Remodelling a nanobody against the DNA translocase FtsK

The target, from Pseudomonas aeruginosa FtsK, had the sequence MHDGITATLHIPRANGPGDDPLLKEAIRFVRETRRASISAIQRKLKIGYNRAARLVEEMELLNIVGPMKGDGSREVLS

The starting nanobody had the sequence EVQLVESGGGLVQPGGSLRLSCAASDYTSSIGNMGWYRQAPGKGREFVAAISRGGIATYADSVKGRFTISRDNSKNTVYLQMNSLRAEDTAVYYCAAVDPESSGGIYWGQGTQVTVSS

Co-folded model of the target and the binder:
Amino acid sequence: MHDGITATLHIPRANGPGDDPLLKEAIRFVRETRRASISAIQRKLKIGYNRAARLVEEMELLNIVGPMKGDGSREVLS
Amino acid sequence: EVQLVESGGGLVQPGGSLRLSCAASDYTSSIGNMGWYRQAPGKGREFVAAISRGGIATYADSVKGRFTISRDNSKNTVYLQMNSLRAEDTAVYYCAAVDPESSGGIYWGQGTQVTVSS
């Protein structure tokens, strides 16, 4: 995945017919680093807040990460 | 806004089977990941199974081997085939989905009751 500017096609679009193309990389990152914060995913994948938040919620729905706890953190479940 | 409509719940004896369906409508493009959670009386909501648009499926340990999740992307519908049902599977089953056009959360259905009782 190449670093891109917001007007380029280097970062794949989120809303194609299959999974967000960054979903598998996000899962790998979370499992390897045990970091599930939106900001960590933003920095790793070089994406905006809204897309990173959605990837985190997609991973929560898949039970890769747990729900946000009272201290703002999430468990990595796998 | 996205609407999720569940069906297929009911009363069944232990060892029986049910198939739940959940159809999404009123989405702006295609729906993203879809799944099933359940809530028994007096308990918190519990993950059951989920499936990504591309077919990545995950299951709670308590249902592996008994439940199968699948989806039909042309209908934006998710299915849960529930076999070998047990009393502890009794719960309200909620459909859940992520809208890829939204940064703000998971959409939930109203739930369908599954009761496993002899």
């Amino acid at each position: 995945m190449h670093d891109g500017i917001t007007a380029t096609l280097h970062i794949p679009r989120a809303n194609g017919p299959g999974d967000d193309p960054l979903l598998k990389e996000a899962i790998r990152f979370v499992r390897e680093t045990r970091r599930a914060s939106i900001s960590a995913i933003q920095r790793k994948l070089k994406i905006g807040y809204n897309r990173a938040a959605r990837l985190v919620e997609e991973m929560e729905l898949l039970n890769i990460v747990g729900p946000m706890k009272g201290d703002g953190s999430r468990e990595v479940l796998s | 806004e996205v609407q999720l409509v569940e069906s297929g719940g009911g009363l069944v004896q232990p060892g029986g089977s049910l198939r739940l369906s959940c159809a999404a409508s009123d989405y702006t493009s295609s729906i993203g990941n879809m799944g099933w959670y359940r809530q028994a009386p007096g308990k918190g909501r519990e993950f059951v199974a989920a499936i990504s648009r591309g077919g990545i499926a995950t299951y709670a340990d308590s249902v592996k081997g008994r439940f199968t999740i699948s989806r039909d992307n042309s209908k934006n519908t998710v299915y849960l085939q529930m076999n070998s049902l047990r009393a502890e599977d009794t719960a309200v089953y909620y459909c859940a989905a992520v809208d890829p056009e939204s940064s703000g959360g998971i959409y939930w259905g109203q739930g369908t009751q599954v009761t496993v009782s002899s």

Residues are numbered sequentially along each chain, without an antibody numbering scheme. The site on the target comprised helical residues, including Lys24, Glu58, Leu61 and Leu62, and a loop containing Pro17, Gly18 and Asp19. The binder's CDR2 met this loop through Ser52, Arg53 and Gly54. Its Asn33, Phe47, Ala50 and Thr58 gathered around target Leu62, while its Val98 and Ile106 rested on target Leu61.

All structures and binding effects described here came from computation, not experiment. Each design was made from the best one so far, called the incumbent, and compared with it.

The first replacement, P100R, made for a better predicted binder. Pro100, in CDR3, had only grazed target Arg54. The arginine hydrogen-bonded to the backbone of target Gly16 and Gly18, and its own backbone bonded to target Arg54, although binder Arg53 lost its bond to Gly18. A long hydrogen-bond donor probably suited the loop's exposed carbonyl groups, which proline could not serve. This design became the incumbent.

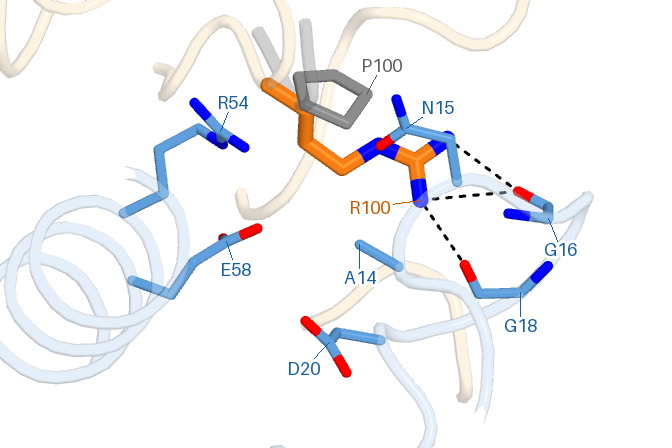
P100R near target Gly16, Gly18 and Arg54, with the old side chain in gray, the new one in orange and target residues in blue. In every panel, a dashed line is a polar contact in that particular model; only those that persist from model to model count as bonds in the text.

For E101G, the calculation pointed to a gain in affinity. Glu101, in CDR3, had made no steady contact, and the glycine only brushed target Arg54, but the backbone of neighbouring Ser102 gained a hydrogen bond to that arginine. Glycine may have let the binder's loop settle more comfortably. The replacement was kept.

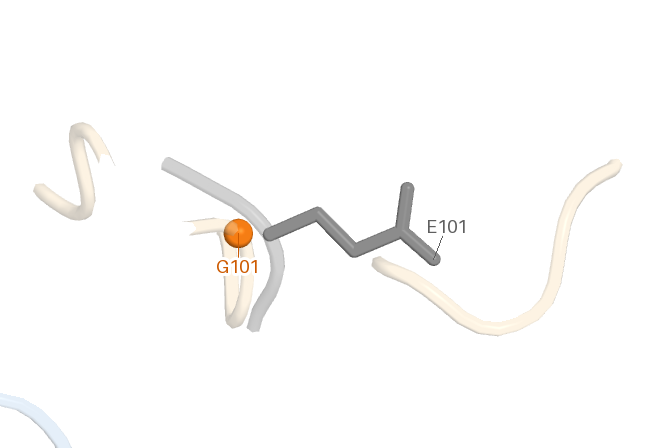
E101G, with no target residue near enough to be drawn.

With V98E and G101S together, the predicted hold on the target loosened greatly. In CDR3, Val98 had packed against target Glu57, Glu58 and Leu61; the glutamate retained only Leu61, and Ser101 made no steady contact. The binder shifted, and its Asn33 lost packing and some hydrogen bonding with target Glu58. Placing an acid beside the target's glutamates was a plausible cause, though the serine may have contributed. The incumbent stood.

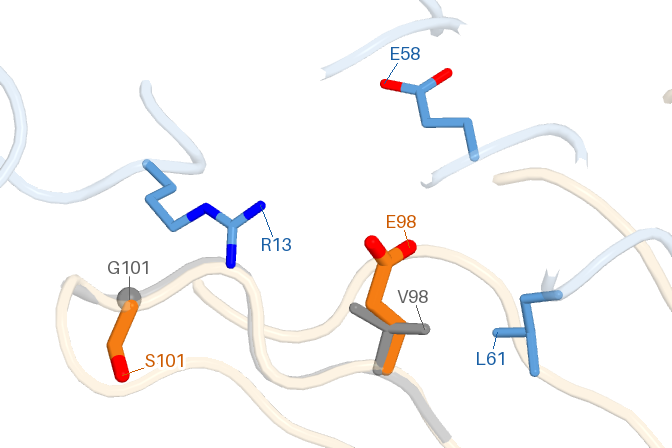
V98E and G101S with target Arg13, Glu58 and Leu61, the old binder superimposed on the new pose.

The design with N33L and G54Y was computed to bind far more weakly than the incumbent. Leucine at 33, in CDR1, preserved the packing on target Glu58, Leu61 and Leu62 but not the asparagine's hydrogen bonds. Tyr54 packed on target Gly18 and Asp19 but lacked the backbone bond that Gly54 had made to Asp19. Binder Ala50, Ile56 and Thr58 also lost contacts, suggesting that the added bulk unseated CDR2. Both replacements were discarded.

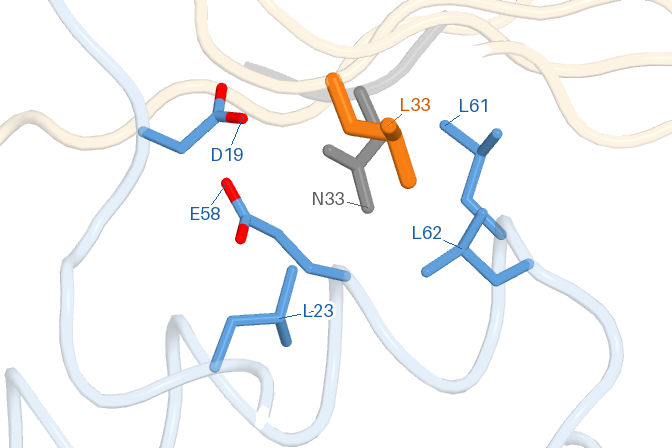
N33L among target Glu58, Leu61 and Leu62.

The binder bearing S103P underperformed the incumbent in the prediction. Serine and proline alike barely reached target Arg54 from CDR3. However, binder Ser102 lost its backbone bond to Arg54 while binder Arg100 gained one and left target Asn15, so the ring apparently rearranged the loop. The design was set aside.

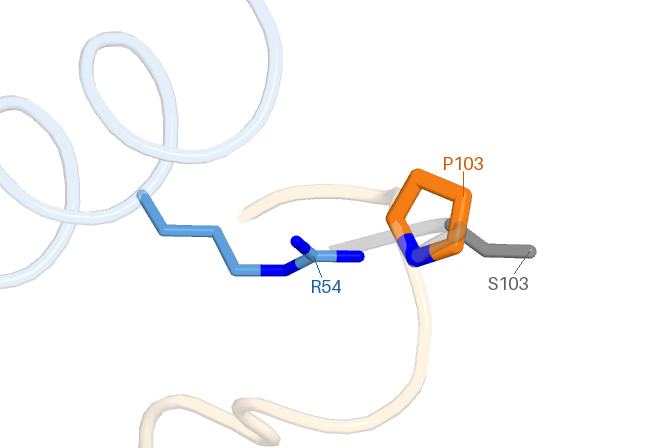
S103P beside target Arg54.

Combining R53N with R100K gave a worse predicted binder. Asn53 kept the arginine's hydrogen bonds to target Pro17 and Asp19, and Lys100 still bonded to the backbone of target Gly16 and Gly18, losing only the packing on Asn15. Such small differences did little to explain the decline, and both arginines stayed.

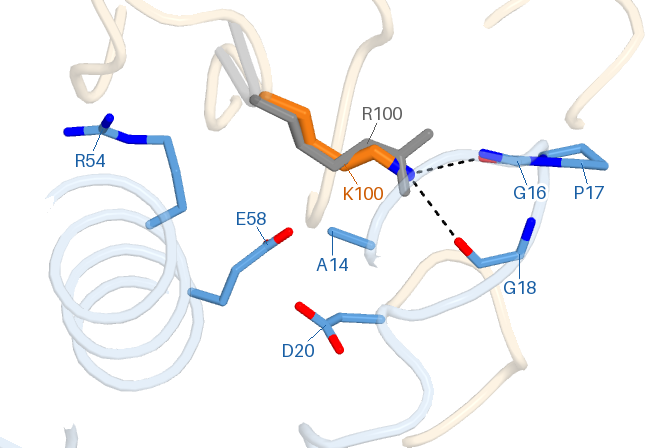
R100K near target Gly16, Gly18 and Asp20.

A50T with S52T signalled a large loss of predicted affinity. In CDR2, Ala50 had packed on target Leu62, and Ser52 had hydrogen-bonded to target Asp19. The variant could not be placed on the target with confidence, so its contacts were unknown. Branched side chains may have crowded a close fit, and neither was adopted.

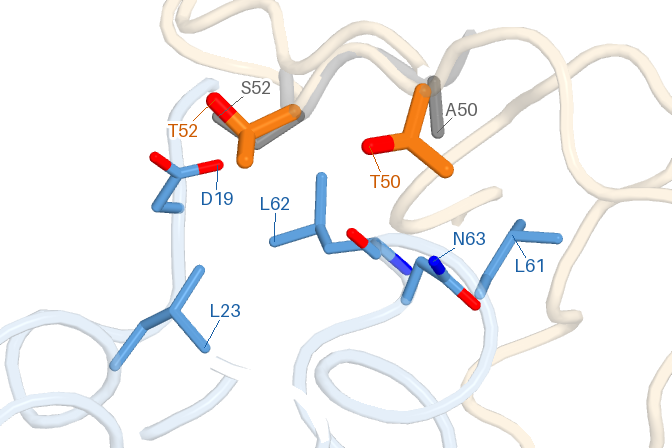
S52T and A50T near target Asp19 and Leu62, the variant superimposed on the earlier design's pose.

With I106P, the modelled grip slackened sharply. Ile106, in CDR3, had by then been packing on target Glu60, whereas the proline lay against target Leu61. Binder Tyr37, in the framework, lost its hydrogen bond to the Glu60 backbone, and binder Asn33 and Arg53 also lost contacts. Proline's shorter reach and constrained backbone may have disturbed the wider interface. Isoleucine was retained.

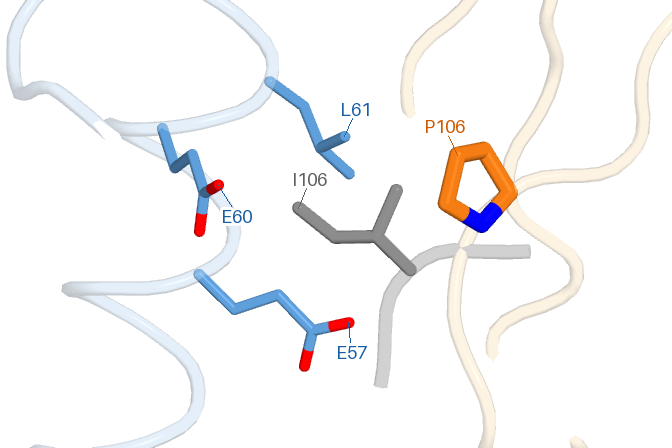
I106P beside target Glu57, Glu60 and Leu61.

The design carrying R53L and I56L was predicted to bind about as well as the incumbent. Leu53 gave up the hydrogen bond to target Pro17 but packed on Gly18 and Asp19 and kept its backbone bond to Asp19. Leu56 traded packing on target Lys24 for glancing contact with Ile27 and Leu62. These CDR2 positions seemed tolerant, but the incumbent remained.

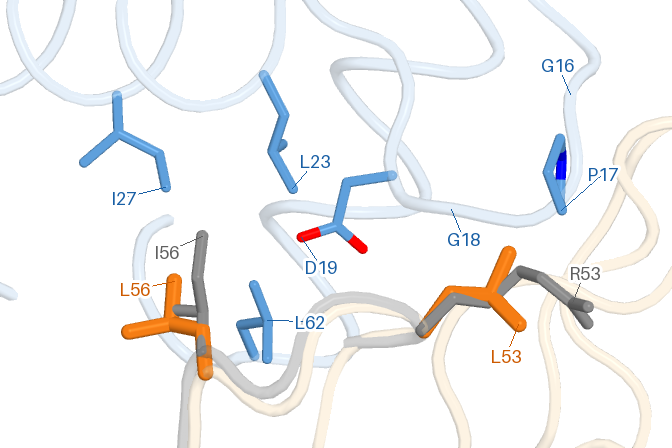
R53L and I56L with target Pro17, Gly18, Asp19, Ile27 and Leu62.

The binder bearing N33P and S103P outperformed the incumbent in the calculation. Pro33 shed the asparagine's hydrogen bonds yet still packed on target Glu58, Leu61 and Leu62, and binder Tyr37 gained a bond to the Leu61 backbone. Pro103 merely grazed target Glu57. Since S103P alone had been unfavourable, the gain probably depended on Pro33, a compact nonpolar residue beside the leucines. Both replacements were carried forward.

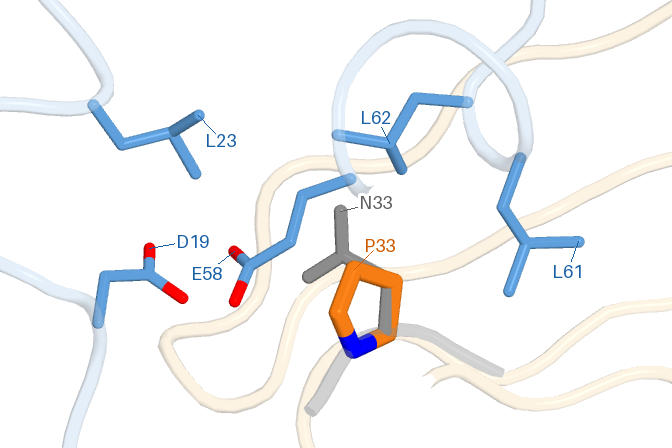
N33P among target Glu58, Leu61 and Leu62.

D99R left the predicted binding essentially unchanged. Neither aspartate nor arginine at this CDR3 position made steady contact with the target, which probably explained why reversing the charge mattered so little. Asp99 stayed.

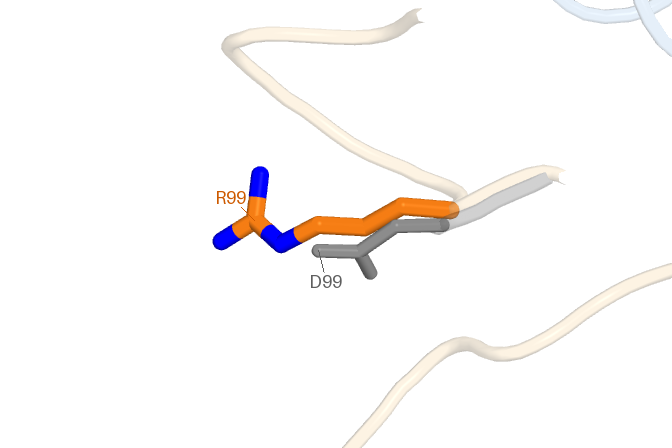
D99R, with no target residue near enough to be drawn.

For G54N with V98I, the computed result was a steep fall in affinity. Gly54 had bonded through its backbone to target Asp19, and Val98 had packed on target Glu57, Glu58 and Leu61. No reliable pose emerged for the variant. Both replacements added bulk at close contacts, so either could have been responsible, and both were dropped.

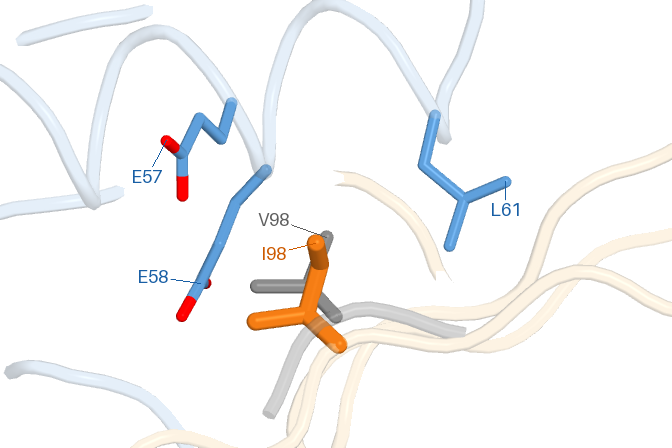
V98I near target Glu57, Glu58 and Leu61, the variant superimposed on the earlier design's pose.

With P33V and V98A, the predicted hold tightened. Val33 kept the proline's packing and restored a backbone hydrogen bond to target Glu58, which proline, lacking an amide hydrogen, could not donate. Ala98 only skimmed target Glu58 and Leu61, but binder Ala96 now packed on Leu61, Ile106 on Glu57 and Thr58 on Leu62. The smaller side chain may have let its neighbours approach, although the replacements were not tested separately. This design became the incumbent.

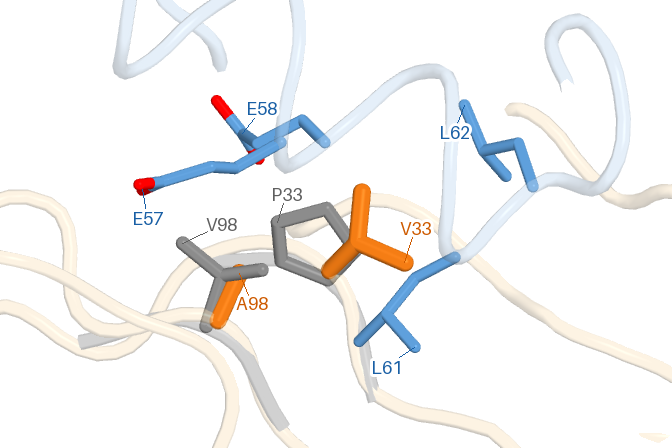
P33V and V98A with target Glu57, Glu58, Leu61 and Leu62.

The design with G32V and P103E was a weaker predicted binder than the incumbent. Val32, in CDR1, packed on target Glu58, which the glycine had hardly touched, but adjacent Val33 lost its backbone bond to that residue. Glu103 also lacked the backbone bond that Pro103 had by then formed with target Arg54. The new packing apparently did not repay these losses, and the design was rejected.

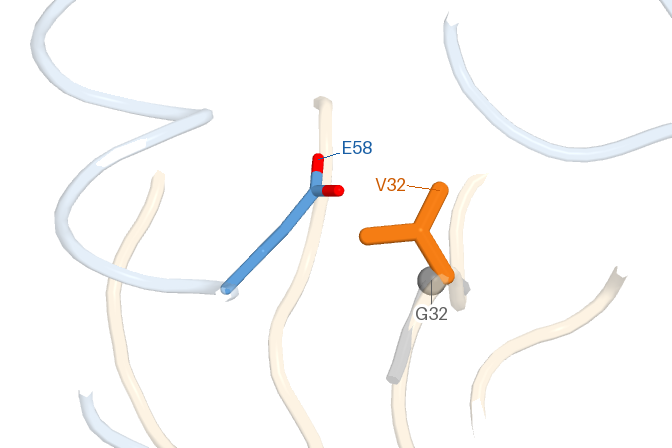
G32V beside target Glu58.

The binder bearing T58R and P103D performed much like the incumbent in the model. In CDR2, Arg58 kept the threonine's contacts with target Leu62 and added a bond to the Asn63 backbone and packing on Ile64, but it approached the like-charged target Arg31. Asp103 lost the backbone bond to target Arg54, while binder Ser102 regained one. Gains and costs may have cancelled, and the incumbent was unchanged.

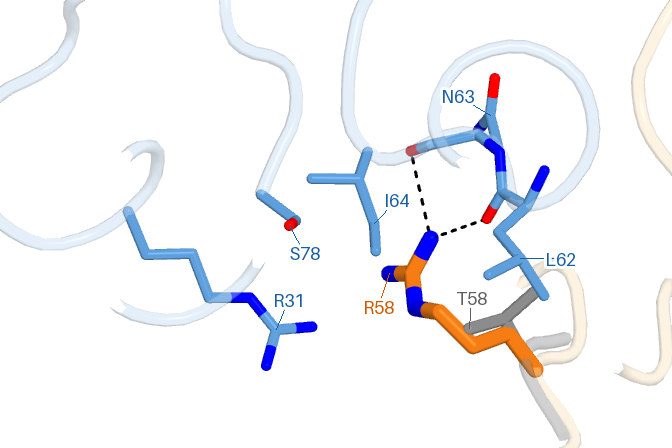
T58R near target Arg31, Leu62, Asn63 and Ile64.

T58F made for a binder of about the same predicted strength. Phenylalanine could not reproduce the threonine's hydrogen bond to the backbone of target Leu62, but it packed on both Leu62 and Ile64. Nonpolar contact seemingly compensated for the bond. Threonine was kept.

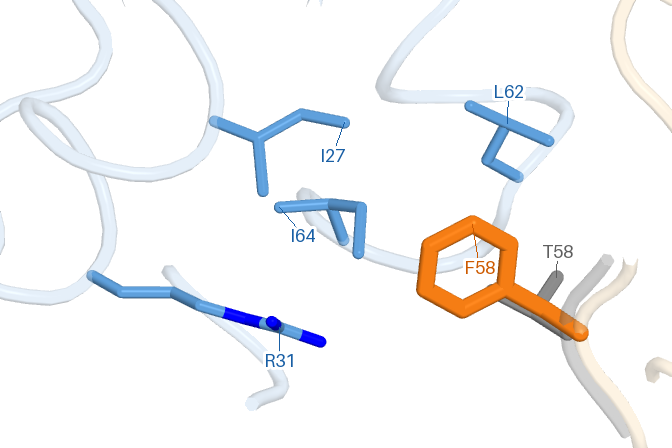
T58F near target Ile27, Leu62 and Ile64.

For A97Y, the calculation indicated little effect on affinity. Despite its size, the tyrosine in CDR3 touched target Leu61 as lightly as alanine had, suggesting that the ring lay mostly outside the interface. It was not adopted.

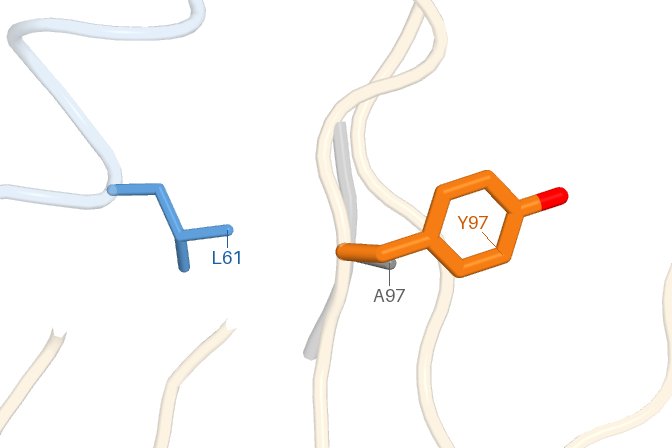
A97Y near target Leu61.

With I51L, the predicted hold stayed much the same. Both isomers at this CDR2 position scarcely met target Leu62, and new packing of binder Ile56 on target Leu23 brought no evident benefit. The incumbent stood.

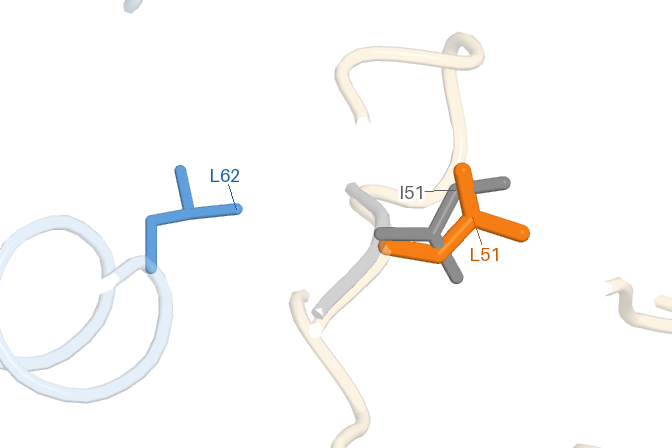
I51L near target Leu62.

The best design overall was the one that introduced P33V and V98A. It differed from the start by N33V, V98A, P100R, E101G and S103P, had a confidently modelled interface, and was predicted to bind far better.

Its sequence was EVQLVESGGGLVQPGGSLRLSCAASDYTSSIGVMGWYRQAPGKGREFVAAISRGGIATYADSVKGRFTISRDNSKNTVYLQMNSLRAEDTAVYYCAAADRGSPGGIYWGQGTQVTVSS

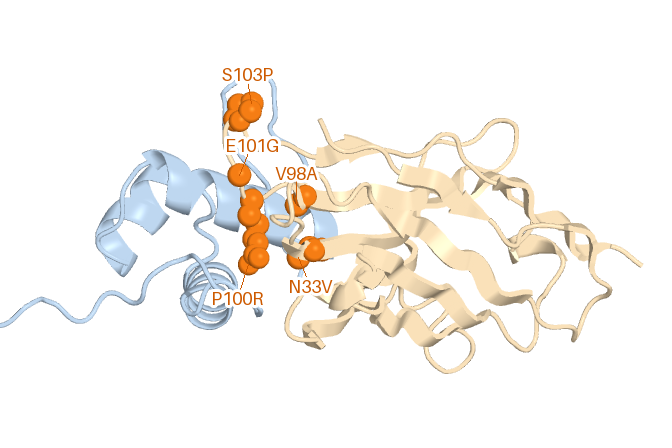
The final complex, with the target in pale blue, the binder in pale orange and side chains that differ from the start as orange spheres.

The predictions favoured a close nonpolar fit around target Leu61 and Leu62, supplied by binder Val33, Tyr37, Phe47, Ala50, Ala96 and Ile106. Position 33 did best in a design with a compact side chain and a backbone free to bond to target Glu58, while Tyr37 bonded to the target's helical backbone. At the target's loop, the favoured arrangement had Ser52 and the backbone of residues 53 and 54 bonding to Asp19, with a long donor, Arg100, reaching the Gly18 backbone. Glycine was preferred to glutamate at binder position 101, whereas positions 51, 53, 56, 58, 97 and 99 tolerated some change.

The predictions disfavoured proline at binder position 106. They also argued against added bulk at 32, 50, 52, 54 and 98 and against an acid at 98, although these warnings rested on paired replacements whose individual effects remained uncertain.